The starting design was a 118-residue nanobody set against a WYL domain-containing protein from an Armatimonadota bacterium. Every structure and binding outcome described here was computed, not measured. Residues are numbered sequentially along each chain, without an antibody numbering scheme.

Target sequence: MDFEKLDRELDKGKKIAVTYEYPSTIRDKATGSIYRQRTDELLDVAPERKRLFVRYKGKTPIWIEAYEVIRIEGMESKS

Starting nanobody: QVQLQESGGGLVQAGGSLRLSCAGSGRPLSKFFTAWFRQAPGKEREFVSSIRPSGSNKVYRDSVKGRFTIARDNAANAVYLQMNSLKPEDTAVYYCAATSRTELEYYWGQGTQVTVSS

From CDR2, R52 formed salt bridges with target D7, D11 and D44, while S54 and S56 hydrogen-bonded to D11. From CDR3, R101 also paired with target D7 and D44, and T99, L104 and Y106 lay along the strand surface around target F53 and W63. F33 of CDR1 rested on target L43, D44 and F53, and framework residues F37 and F47 met the loop around target P61. Each candidate carried one or two replacements in the nanobody and was compared with the baseline, the best design up to that point.

The first candidate combined S100N and T102P. S100 had only grazed target W63, and the backbone of T102 had hydrogen-bonded to target R49. The predicted call was worse. P102 kept that bond and N100 found no stable partner, while binder Y60 lost its backbone bond to target R55. The contacts did not reveal which replacement was responsible.

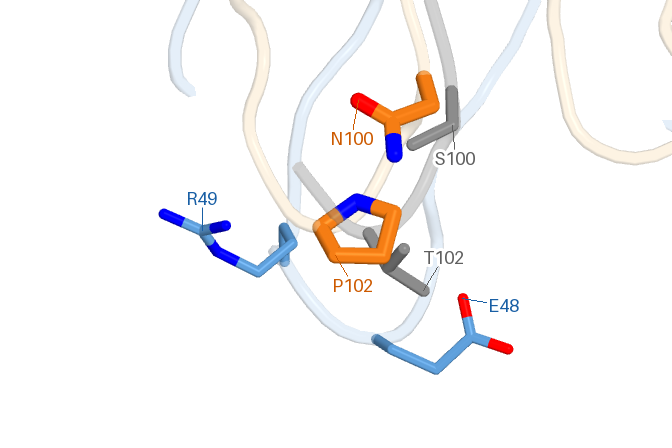
S100N and T102P near target E48 and R49, with old side chains in gray, new ones in orange and target residues in blue. Each close-up shows one of several predicted models, with close polar atoms joined by dashes; the text counts only contacts that most of the models share.

R52H replaced the arginine that bridged target D7, D11 and D44. Binding-wise, the variant was predicted to be impaired. H52 still lay against target L10 and hydrogen-bonded to D44, but the salt bridges were gone. A short, mostly neutral histidine probably could not serve a cluster of carboxylates as arginine had.

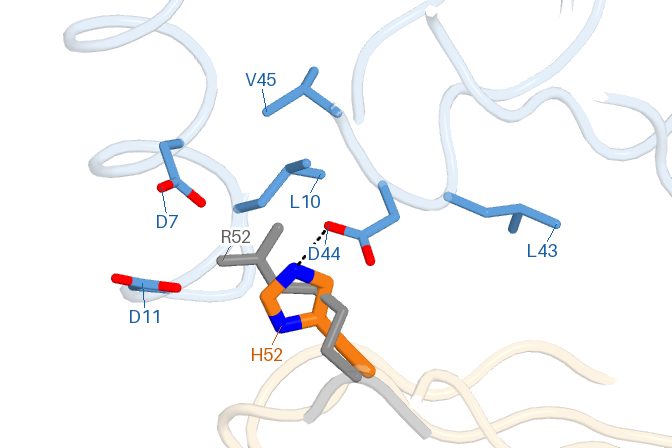
R52H beside target D7, L10, D11 and D44.

R52P was paired with L104R, changing both that arginine and a leucine nestled against target R49, R51 and W63. The modelled interaction was greatly weakened, and no reliable binding arrangement emerged. Proline removed a positive charge facing acids, and the new arginine added one beside target arginines, so either could have been costly.

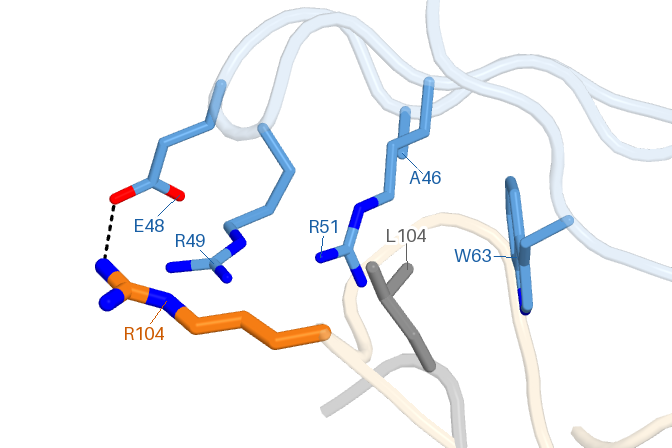
L104R near target R49, R51 and W63.

Next came S100R and L104F, at the serine that brushed target W63 and the leucine that lay against it. Carrying these, the binder was predicted to bind far less well than the baseline and could not be placed with confidence. Crowding by the phenyl ring was one possibility, though the added arginine could not be ruled out.

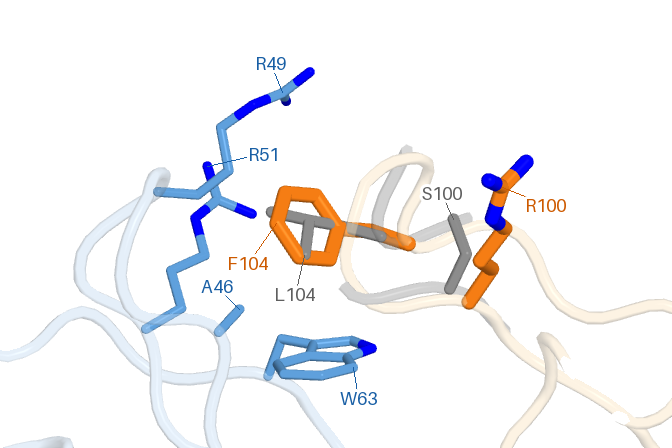
S100R and L104F near target A46, R49, R51 and W63.

T99I and Y106P were tested together. T99 had touched target F53 and W63, hydrogen-bonding to the latter, and Y106 had contacted target F53, T60 and the backbone of P61. Swapped into the baseline, the pair left predicted binding about the same. I99 kept both aromatic neighbours without the hydrogen bond, while P106 had no lasting contact. Both changes might have been harmless, or a gain might have cancelled a loss.

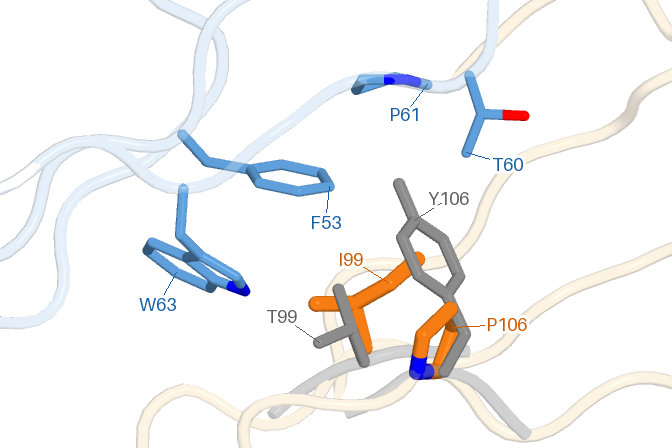
T99I and Y106P with target F53, T60, P61 and W63.

R101H with L104Y altered the arginine paired with target D7 and D44 and the leucine beside target W63. The computed call was far worse, with no dependable model of the complex. Lost charge at 101 and extra bulk at 104 were both plausible causes.

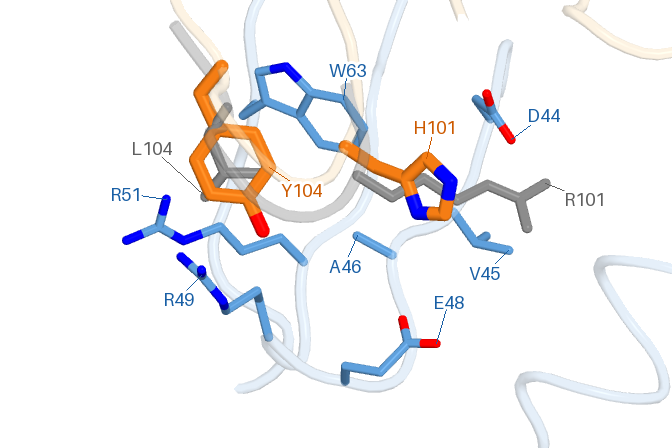
R101H and L104Y near target D44, V45, R49, R51 and W63.

L104P changed only the leucine touching target R49, R51 and W63. Predicted binding was severely impaired, and the nanobody found no convincing position. This showed that position 104 mattered in its own right. Proline probably gave up the reach of leucine and may also have bent CDR3.

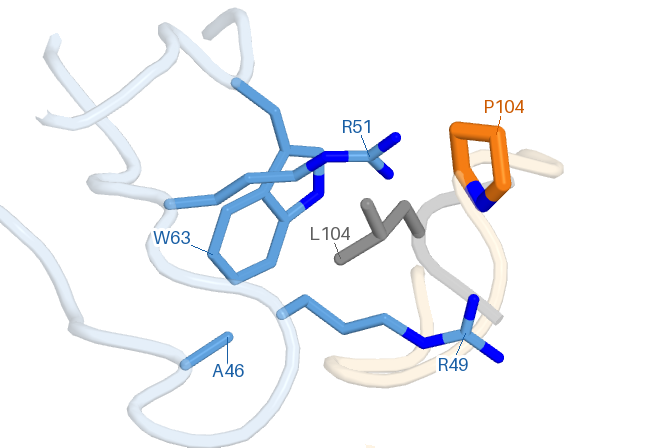
L104P beside target A46, R49, R51 and W63.

R52W and T102E replaced the arginine among the target's aspartates and the threonine whose backbone bonded to target R49. In this variant the computed interaction was much weaker, and its geometry was uncertain. Tryptophan could form no salt bridges, a likely liability after R52H, although the glutamate's share was unknown.

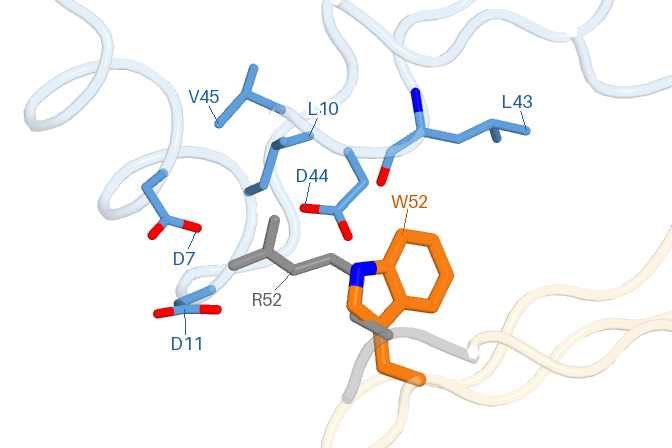
R52W beside target D7, L10, D11 and D44.

K58I changed a CDR2 lysine that scarcely reached target K15. With it, the binder was essentially unchanged in predicted binding. The backbone of I58 and the neighbouring N57 gained hydrogen bonds to target K15, yet the baseline stayed. The side chain at 58 apparently contributed little, and extra hydrogen bonds did not guarantee a gain.

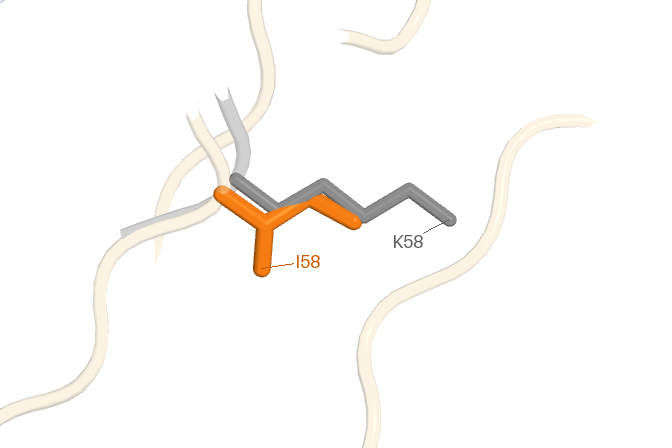
K58I, with no target residue close enough to be drawn.

F33L and R52F changed the ring resting on target L43, D44 and F53, together with the CDR2 arginine. Introduced into the baseline, they sharply reduced predicted binding and left no trustworthy pose. The uncharged ring at 52 was the likelier problem, given the other results there, but this pair could not establish that.

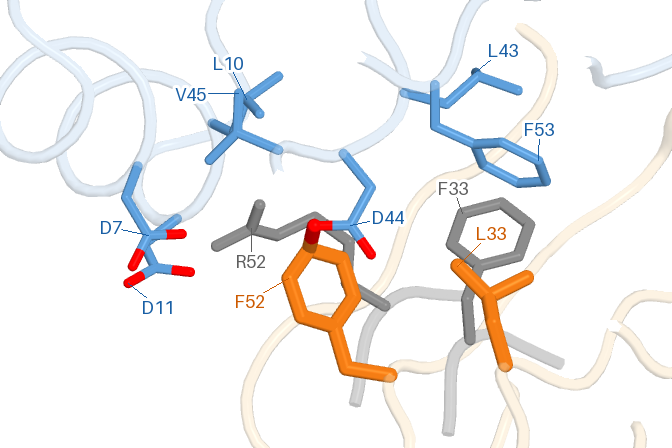
F33L and R52F near target D7, D11, L43, D44 and F53.

L104V shortened the side chain lying against target R49, R51 and W63. The predicted call was far worse. V104 still touched target R51 and W63 but no longer R49. Being hydrophobic was evidently not enough, and the length and shape of leucine seemed to matter.

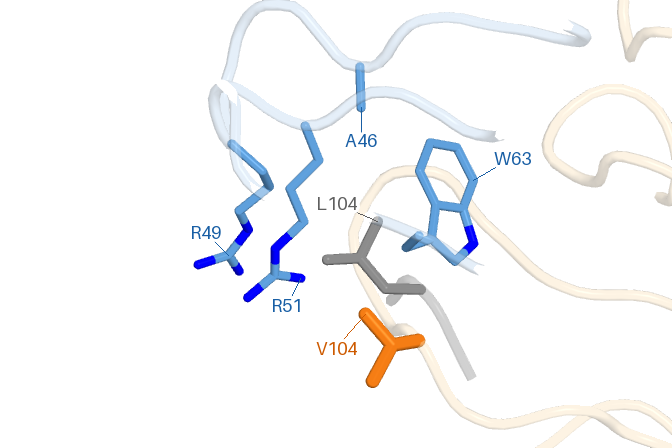
L104V beside target R49, R51 and W63.

F33L was then combined with V59L. Both original residues had touched target L43, with F33 also on target D44 and F53, and V59 on target R55. In the model, binding was impaired. L33 lost target D44, and L59 traded target R55 for E41. Binder E44 gained a salt bridge to target K59, and binder N57 a bond to the backbone of target K14, but these apparently did not compensate.

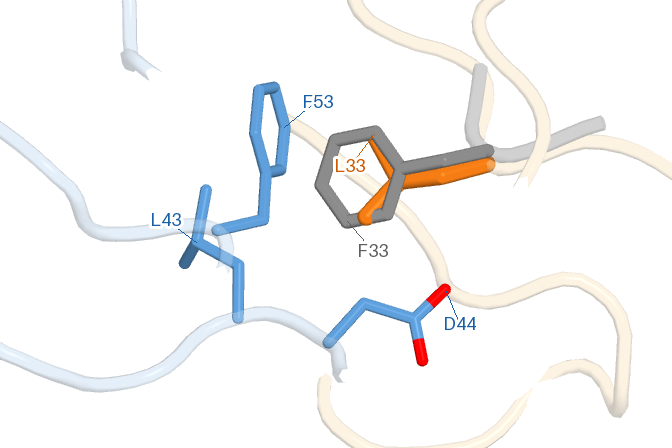
F33L beside target L43, D44 and F53.

V59A and R101F trimmed the valine on target L43 and R55 and replaced the arginine on target D7, D44, V45 and A46. The predicted interaction was greatly weakened, and no credible complex was obtained. Lost salt bridges offered one explanation and thinner packing at 59 another.

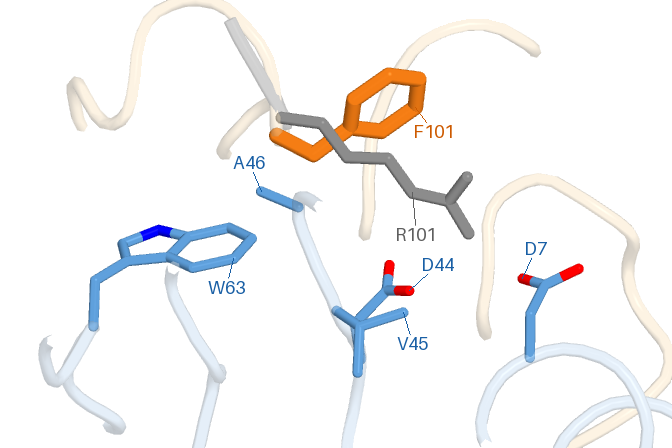
R101F near target D7, D44, V45 and A46.

Another candidate joined F33L to P53R, replacing the ring on target L43, D44 and F53 and a proline that only skimmed target D44. Carrying both, the binder was improved in predicted binding and became the new baseline. L33 retained all three neighbours, while binder R53 made no steady contact. The links from binder E44 to target K59 and from binder N57 to target K14 reappeared, but they had also accompanied a loss and so could not explain the gain alone. Long-range attraction between the new arginine and the acidic patch was conceivable, but neither replacement was isolated.

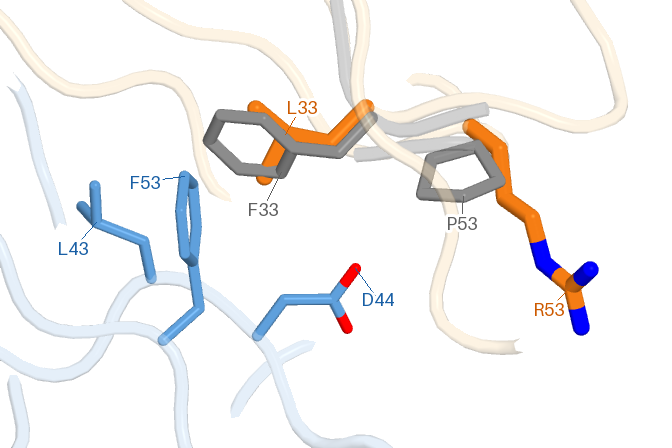
F33L and P53R near target L43, D44 and F53.

L104N replaced the leucine on target R49, R51 and W63, whose backbone now also hydrogen-bonded to W63. Swapped into the new baseline, it strongly impaired predicted binding. N104 hydrogen-bonded to both target arginines but lost the tryptophan. Polar bonds seemed a poor substitute for a close nonpolar fit.

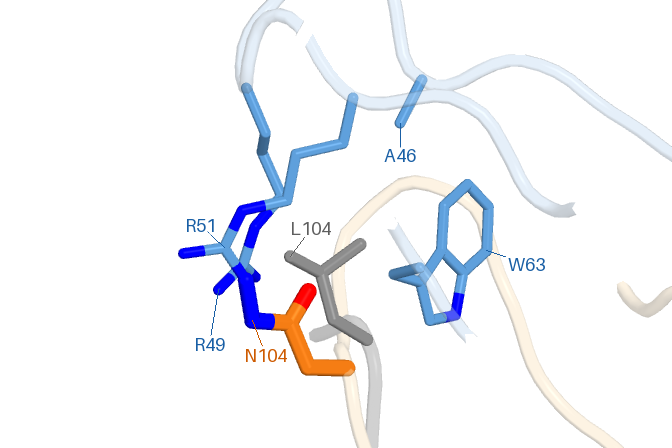
L104N beside target R49, R51 and W63.

K58D and R101M changed a lysine with no regular partner and the arginine that bridged target D7 and D44 and ran along V45, A46 and P47. The computed call was far worse. D58 made no steady contact, and M101 kept only target A46. The lost salt bridges were the likely cause, although a new negative charge near an acidic target patch might have contributed.

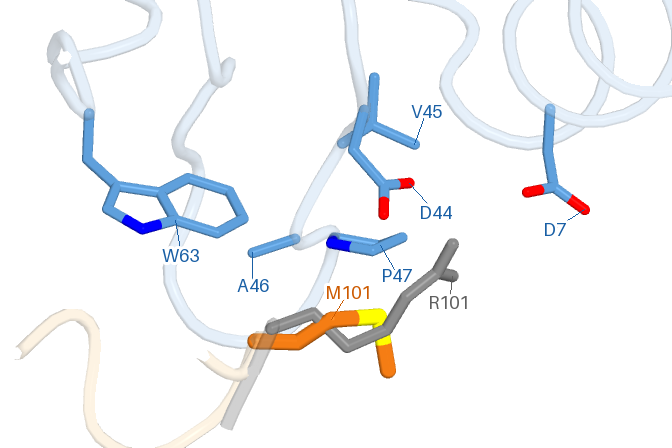
R101M near target D7, D44, V45, A46 and P47.

K58M and L104W changed the same lysine and the leucine on target R49, R51 and W63. Binding-wise, the variant was predicted to be heavily impaired. M58 gained a backbone bond to target K15, while W104 touched only target R51. Since isoleucine had been tolerated at 58, the likelier cause was an indole too large for leucine's place.

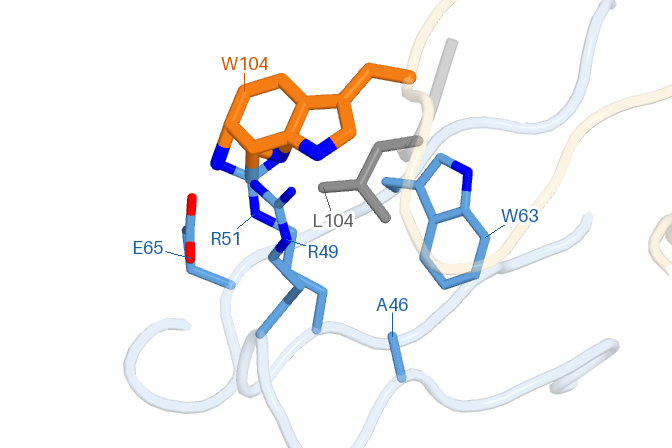
L104W near target R49, R51, W63 and E65.

T99I was tried alone, replacing the threonine that touched target F53 and hydrogen-bonded to W63. The predicted interaction was strengthened, and the replacement joined the baseline. I99 lay against both rings, although its own hydrogen bond and that from the L104 backbone to target W63 disappeared. Isoleucine keeps threonine's branching without the hydroxyl, which probably suited this aromatic surface. In hindsight Y106P may have masked the benefit earlier, though the baseline had since changed.

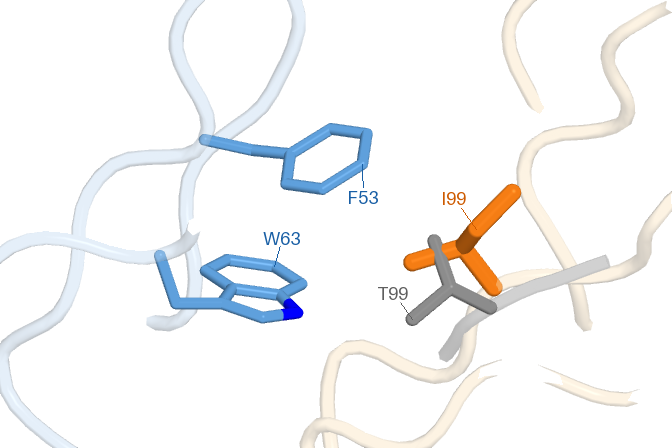
T99I against target F53 and W63.

The best design overall carried F33L, P53R and T99I. It was predicted to bind far better than the start, with a confidently modelled interface.

Final nanobody: QVQLQESGGGLVQAGGSLRLSCAGSGRPLSKFLTAWFRQAPGKEREFVSSIRRSGSNKVYRDSVKGRFTIARDNAANAVYLQMNSLKPEDTAVYYCAAISRTELEYYWGQGTQVTVSS

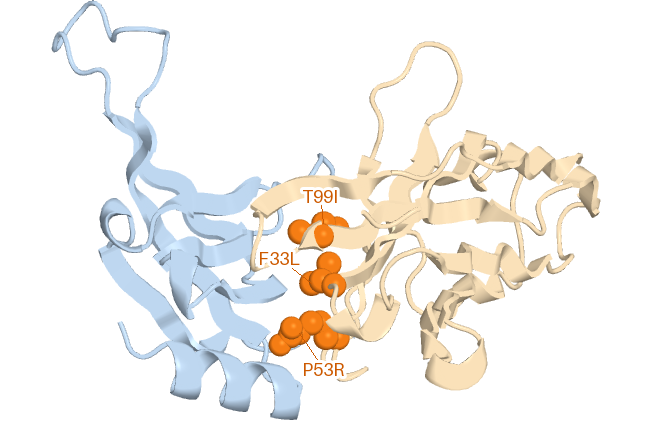
The final complex, with the target in pale blue, the binder in pale orange and the side chains that differ from the start as orange spheres.

The predictions favored a binder that answered two kinds of surface. The acidic cluster of target D7, D11 and D44 called for long, positively charged side chains at binder positions 52 and 101. Every candidate that gave up either arginine fared worse, though only position 52 was tested alone. The surface around target F53 and W63 favored well-fitted aliphatic residues, with isoleucine at binder position 99 and above all leucine at 104. Leucine at 33 with arginine at 53 was supported only as a pair, and binder F37, F47, S54 and S56 kept supporting roles that were never tested. The changes to avoid were removing either anchoring arginine, putting a shorter, polar or probably bulkier residue at 104, and trading close packing for extra hydrogen bonds.